# Designing a nanobody against MIRO3

The target is Mitochondrial Rho GTPase 3 (MIRO3) from Arabidopsis thaliana.

Target sequence: RKVVQCFVFGPKNAGKSALLNQFIGRSYDDDSNNNNGSTDEHYAVNMVKEPGVISDTDKTLVLKEVRIKDDGFMLSKEALAACDVAIFIYDSSDEYSWNRAVDMLAEVATIAKDSGYVFPCLMVAAKTDLDPFPVAIQESTRVTQDIGIDAPIPISSKLGDVSNLFRKILTAAEN

Starting nanobody, numbered sequentially: QLQLQESGPGLVKPSETLSLTCTVSGGSISSGSYYWGWIRQPPGKGLEWIGHIWYSGRTYYNPSLKSRVTISVDTSKNQFSLKLSSVTAADTAVYYCARETIFDEYFDYRGQGTLVTVSS

Predicted starting complex, target first:
């Protein structure tokens, strides 16, 4: 598959916008004068190369931040038909953020099941440079094991460590 | 069209329990896409979030009020309720019920509000 559609869920202030900006190479401190990739407030698009000695296989990764319209809920079965991977970002220092992400995962899973779609779901623990909330490791281990998904993938608000997440997203989409 | 309507006593004595019910019409409270919540505005002050509930029964409360707050849902009556124990004059406020989407932290519908006065 040449294009991978990754839907990004998570509560406000969990780090969704920072992730989209990091994906296109934009730092937190940049003003609006340098853009490396394509973005609006809901999307980030960039190329991800599978390196090789002889040839590269290019894949386009689209990170789409999900939004809901004022007068209704737009996370429809038609929208989910385009989803190759769903990620659920939470602030690892904030138990409220964690619980919201779990609620979102449960609802997305319900909608997908009712529509007959199957796609991988990944939990992403953001802001790992801060102290985690009490019982964070115990809760995330319990919930991810109960659901049958991998342990949360850690990311920091600092540049440099998000490439592992993008590789895991691509790997999940291939399976 | 979705409507939220608060009901309950407008006068509560100190140390008693404030109890309000929100009746939802024009939509279902059983949807997993929404939280159902309570906010209040004391006289001359800003809005204060009290808490909200998911249709499954999972609750989230303002930490400053958590020890005194219970929010519950009755899906068969399409209602949710607030109980605030051990009230004082500081709990005098206009109380609103409201709907919030779980995917956007945004209240898209709010009741008209009901004044609750805590007084001897």
């Amino acid at each position: 598959r040449k294009v991978v559609q990754c839907f990004v869920f998570g509560p406000k202030n969990a780090g969704k916008s920072a992730l989209l900006n990091q994906f296109i190479g934009r730092s937190y401190d940049d003003d609006s004068n340098n853009n490396n990739g394509s973005t609006d407030e809901h999307y980030a698009v960039n190329m991800v190369k599978e390196p090789g000695v002889i040839s590269d296989t290019d894949k386009t990764l689209v990170l789409k931040e999900v939004r809901i319209k004022d007068d209704g809920f737009m996370l429809s079965k038609e929208a989910l038909a385009a989803c190759d991977v769903a990620i659920f970002i939470y602030d690892s220092s904030d138990e409220y953020s964690w619980n919201r992400a779990v609620d979102m995962l449960a609802e997305v899973a319900t909608i997908a099941k009712d529509s007959g779609y199957v796609f991988p779901c990944l939990m992403v623990a953001a802001k790992t440079d801060l102290d985690p909330f009490p019982v964070a490791i115990q809760e995330s281990t319990r919930v991810t094991q109960d659901i049958g998904i991998d342990a949360p993938i850690p990311i920091s608000s600092k540049l440099g460590d998000v490439s592992n997440l993008f590789r895991k997203i691509l790997t999940a989409a291939e399976n | 069209q979705l409507q939220l309507q608060e009901s309950g006593p407008g006068l509560v004595k100190p140390s008693e329990t404030l109890s309000l019910t929100c009746t939802v019409s024009g939509g279902s409270i059983s949807s997993g896409s929404y939280y159902w919540g309570w906010i209040r505005q004391p006289p001359g002050k800003g809005l204060e979030w009290i808490g909200h509930i998911w249709y499954s029964g999972r609750t989230y409360y303002n930490p400053s009020l958590k020890s005194r707050v219970t929010i519950s849902v009755d899906t068969s009556k399409n209602q949710f309720s607030l109980k605030l124990s051990s009230v004082t004059a500081a709990d005098t406020a206009v109380y609103y019920c409201a709907r919030e989407t779980i995917f956007d932290e945004y209240f898209d519908y709010r009741g008209q509000g009901t004044l609750v006065t805590v007084s001897s």

Every structure and binding outcome here is a computational prediction, not an assay result.

## CDR1 and CDR3

The first mutant is S33T + Y55H + T101R. Binder Ser33 rests on target Phe73 and hydrogen-bonds to Glu107, binder Thr101 grazes target Ile68 and Arg100, and binder Tyr55 has no steady contact. How would you characterise the effect on binding?

Roughly neutral, by prediction, so the starting design remains the running best. Thr33 touches target Phe73 and Glu107 without the hydrogen bond, while Arg101's backbone bonds to target Arg100. Gains and losses may cancel.

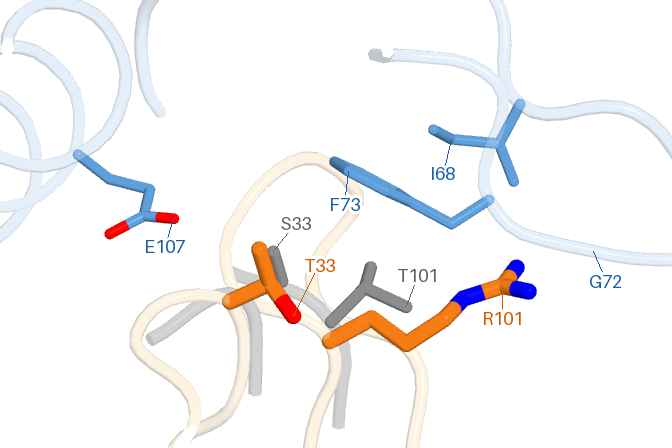
S33T and T101R near target Ile68, Phe73 and Glu107, with old side chains gray, new ones orange and target residues blue. Only one of the repeated predictions is pictured each time, with dashes for its possible hydrogen bonds; the text goes by what most predictions agree on, which may be fewer bonds.

Binder Glu105 lies against target Pro11, hydrogen-bonds to Lys12's backbone and forms a salt bridge with Arg100; binder Tyr109 brushes target Asp70. If the running best acquired E105Y + Y109S, which way would binding move?

Sharply downward, the prediction says. Tyr105 leans on target Lys12, Tyr96 and Arg100 without either polar link, and Ser109 makes no lasting contact. Removing an acid between basic residues is the likely cost, though neither replacement is tested alone.

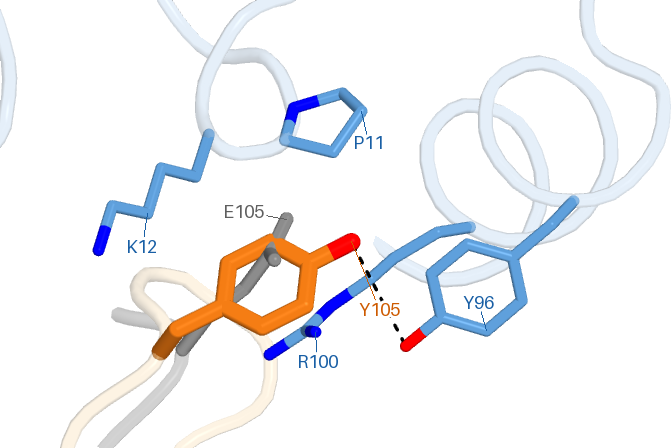
E105Y beside target Pro11, Lys12, Tyr96 and Arg100.

Binder Asp104 touches target Ile68 and hydrogen-bonds to its backbone, while framework Ser67 has no target partner. Is S67N + D104E affinity-enhancing, affinity-reducing or affinity-neutral?

About neutral, as computed, and it is not kept. Asn67 stays unengaged. Glu104 retains the Ile68 contacts and adds a salt bridge to target Arg67, perhaps offset by binder Glu105 losing its bond to target Lys12.

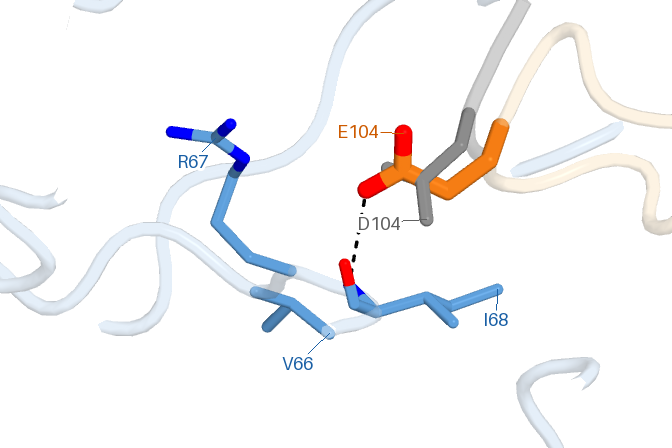
D104E beside target Val66, Arg67 and Ile68.

G37S + S67N + E105D alters two binder residues without steady contacts and shortens the glutamate between target Lys12 and Arg100. Does the nanobody bind more or less avidly?

Apparently neither: predicted binding hardly changes, and the running best stands. Ser37 and Asn67 find no partner, and Asp105 only grazes target Lys12 and Arg100. New backbone bonds from binder Thr101 and Asp104 to that arginine may compensate.

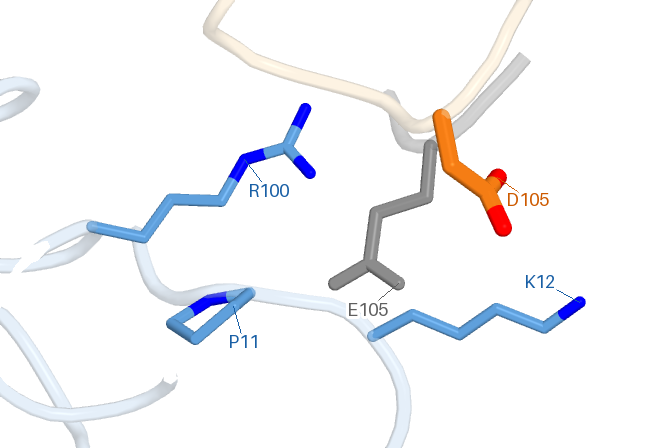
E105D beside target Pro11, Lys12 and Arg100.

Binder Tyr34 skims target Phe73, and binder Asp104 holds target Ile68. How does Y34F + D104E affect the thermodynamic favourability of binding?

It goes up slightly in the prediction, making this mutant the running best. Phe34 has no steady contact, Glu104 keeps its hold and also lies against target Arg67, and binder Arg58 gains a hydrogen bond to target Asn99. These additions may help, but neither replacement can take sole credit.

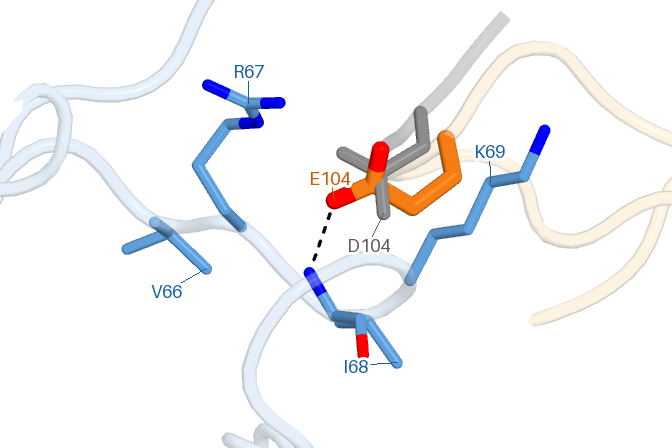
D104E among target Arg67, Ile68 and Lys69.

F34Y + G37S + S67N + E104D reverses both of those replacements and adds two others. Of the outgoing residues, only Glu104 engages the target, at Arg67 and Ile68. What is the effect on binding?

Slightly favourable, as modelled. The running best is now the starting design with G37S + S67N. Tyr34 hydrogen-bonds to target Gly72's backbone, Asp104 touches target Arg67, and binder Trp49 and His52 meet target Tyr96. Ser37 and Asn67 make no steady contact, so any benefit is presumably indirect.

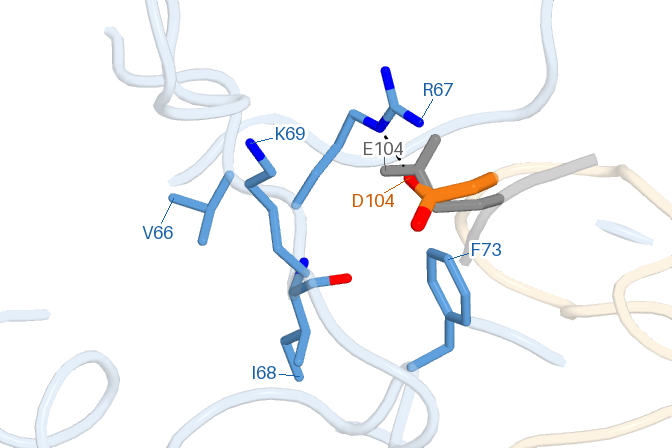
E104D near target Arg67, Ile68, Lys69 and Phe73.

## CDR1 and CDR2

Binder Ser31 has no regular partner on the target. Were the running best to acquire S31K, where would binding go?

Probably nowhere: the prediction stays about flat, and serine is retained. Lys31 also finds no partner, so its charge seems to have little to act on.

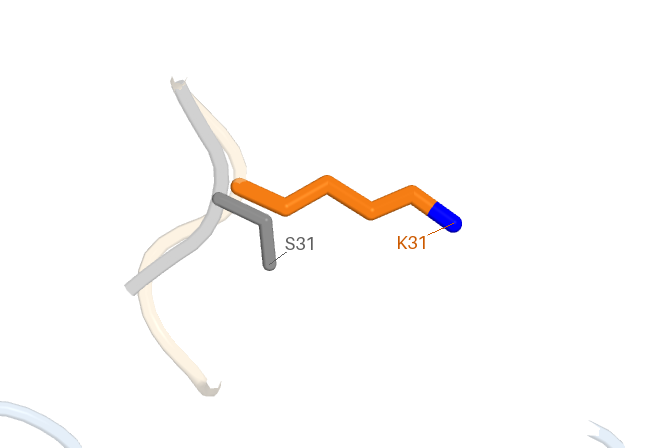
S31K, with no target residue close enough to draw.

Binder Trp54 rests on the target helix at Asp103 and Ala106. Would you class W54H as enhancing, reducing or neutral for affinity?

Approximately neutral, by computation, and tryptophan stays. The smaller His54 loses those contacts, while binder residues 101, 103 and 104 settle against target Met74. Either that compensates or the large ring contributes little.

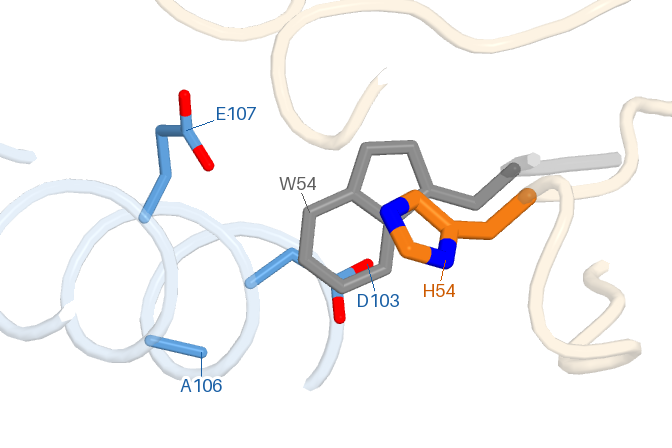
W54H near target Asp103, Ala106 and Glu107.

## CDR3 between the target's loops and helix

Binder Asp104 now touches target Arg67, and binder Tyr109 just reaches target Asp71. After D104E + Y109S, is binding more or less avid?

Predicted binding looks much the same, and the mutant is set aside. Ser109 is unengaged, while Glu104 spreads along target Arg67 to Lys69 and hydrogen-bonds with Lys12 and Ile68. CDR1 loses its bonds to target Gly72 and Glu107, possibly cancelling the gain. Tolerance of Ser109 here points to Tyr105 as the likelier cause of the earlier drop.

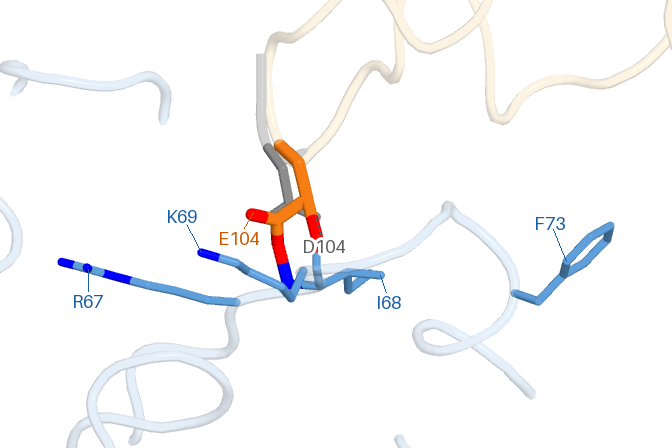
D104E near target Arg67, Ile68, Lys69 and Phe73.

T101R + D104E + Y109P changes those same positions and binder Thr101, whose backbone bonds to target Arg100. What happens to the thermodynamic favourability of binding?

It goes down in the prediction, so the running best holds. Arg101 keeps the backbone bond, Glu104 touches target Ile68, and Pro109 has no steady contact. The first two replacements have appeared in neutral mutants, so proline's constrained backbone is a plausible but unproven cause.

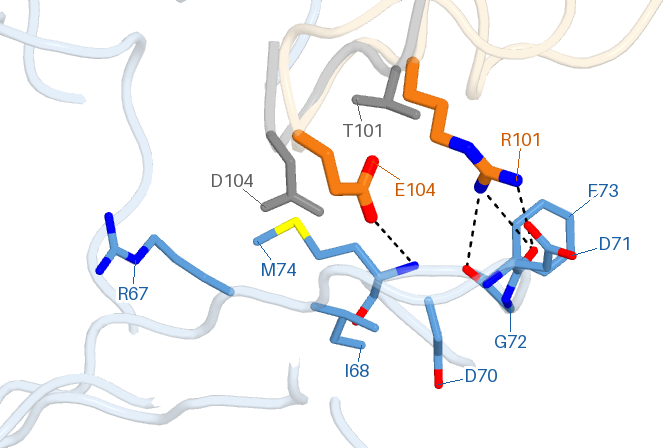
D104E and T101R along the target loop from Arg67 to Met74.

Binder Ile102 sits against target Asp103 and Met104, with its backbone bonded to target Arg100. Is I102M affinity-enhancing, affinity-reducing or affinity-neutral?

Affinity-enhancing, as predicted, and it joins the running best. Met102 preserves those contacts and also reaches target Glu107. This lone replacement earns the credit, probably because a longer, unbranched side chain fits further along the helix.

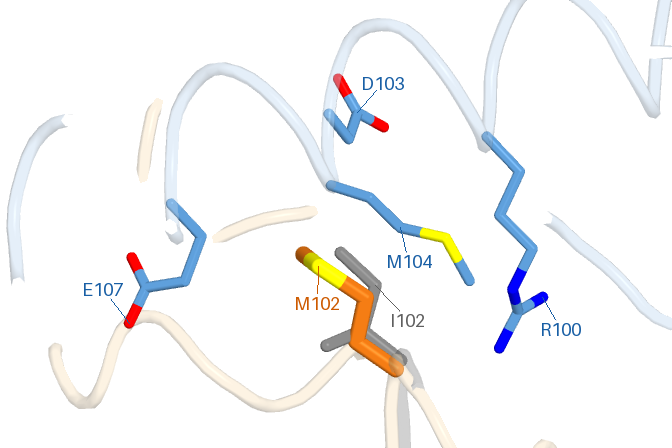
I102M beside target Arg100, Asp103, Met104 and Glu107.

Binder Met102 now spans target Asp103, Met104 and Glu107; binder Glu105 contacts target Pro11, Lys12 and Arg100; and binder Tyr55 remains unengaged. After Y55H + M102I + E105D, does the nanobody bind more or less avidly?

Far less avidly, the prediction suggests, and the mutant is dropped. His55 finds no partner, and Ile102 loses target Met104 and Glu107. Asp105 forms a salt bridge with target Arg100 but lets go of Pro11 and Lys12. Shorter reach at both CDR3 positions may be responsible.

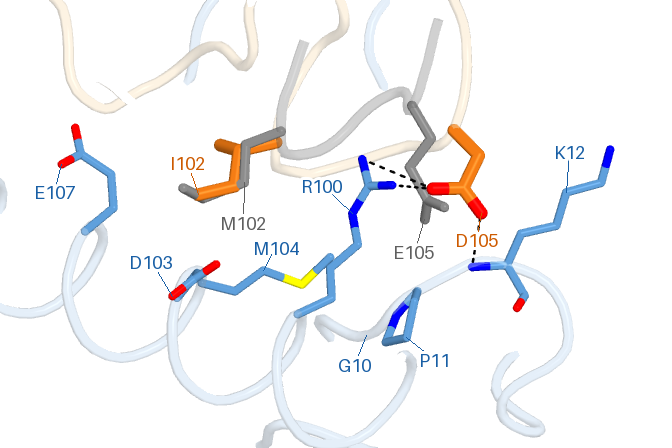
E105D and M102I near target Pro11, Lys12, Arg100, Met104 and Glu107.

Binder Tyr34 hydrogen-bonds to target Gly72, and binder Asp104 to target Lys12 and Ile68. How would you characterise Y34F + D104E in this setting?

Essentially neutral in the model, so it is not carried forward. Phe34, lacking the hydroxyl, simply rests on target Gly72, and Glu104 repeats the aspartate's contacts. The pair's earlier slight benefit seems to depend on context.

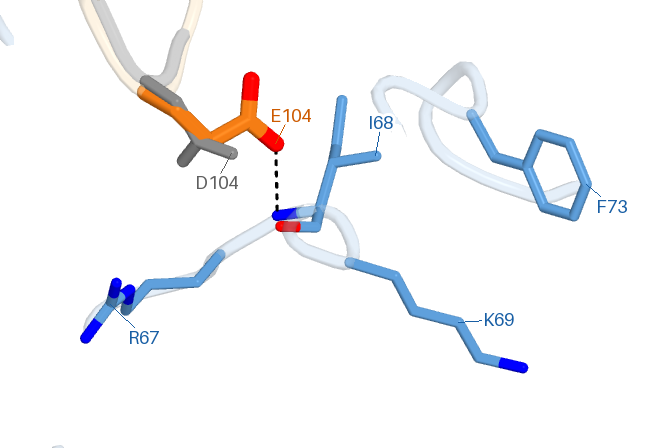
D104E alongside target Arg67, Ile68, Lys69 and Phe73.

Binder Thr101 bonds to target Arg100 through its backbone, binder Met102 lines the helix, and binder Glu105 meets target Pro11, Lys12 and Arg100. If the running best acquired T101R + M102I + E105D, which way would binding move?

Downward, according to the prediction. Arg101 adds contacts with target Ile68 and Met74, but Ile102 no longer reaches target Glu107. Asp105 pairs with target Arg100 while giving up Pro11 and the hydrogen bonds to Lys12. Lost reach again seems likely to outweigh the gains.

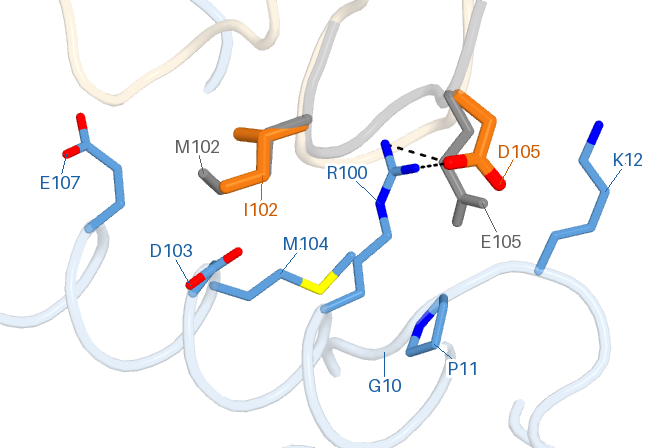
E105D and M102I among target Pro11, Lys12, Arg100, Asp103 and Glu107.

## The whole interface

The overall best carries G37S + S67N + I102M and is predicted to bind far better than the starting design.

Final sequence: QLQLQESGPGLVKPSETLSLTCTVSGGSISSGSYYWSWIRQPPGKGLEWIGHIWYSGRTYYNPSLKNRVTISVDTSKNQFSLKLSSVTAADTAVYYCARETMFDEYFDYRGQGTLVTVSS

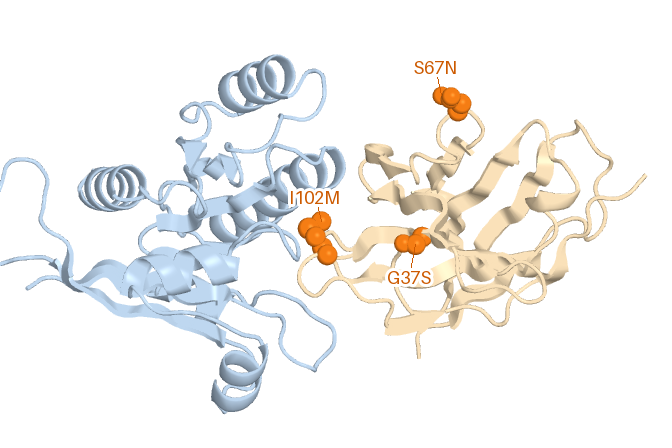
The final complex, with the target pale blue, the binder pale orange and side chains that differ from the start as orange spheres.

The predictions favour a CDR3 that fits both the target helix and its neighbouring loops. Methionine at binder position 102 has the clearest support. Glutamate appears to suit position 105, where it spans target Pro11, Lys12 and Arg100, while either acid serves at binder position 104. Binder Ser37 and Asn67 together seem to help a little, for reasons their contacts do not explain.

Other interface residues are never varied, so their value is inferred from structure. Binder Phe103 places an aromatic ring among target Phe9, Met74, Met104 and Val108. Binder Tyr35 and Arg58 supply polar partners for target Asp103, binder Tyr60 covers target Tyr96, and binder Glu100 pairs with target Arg100.

The predictions discourage returning to isoleucine at binder position 102 and, on evidence from combined replacements only, tyrosine or aspartate at 105 and proline at 109.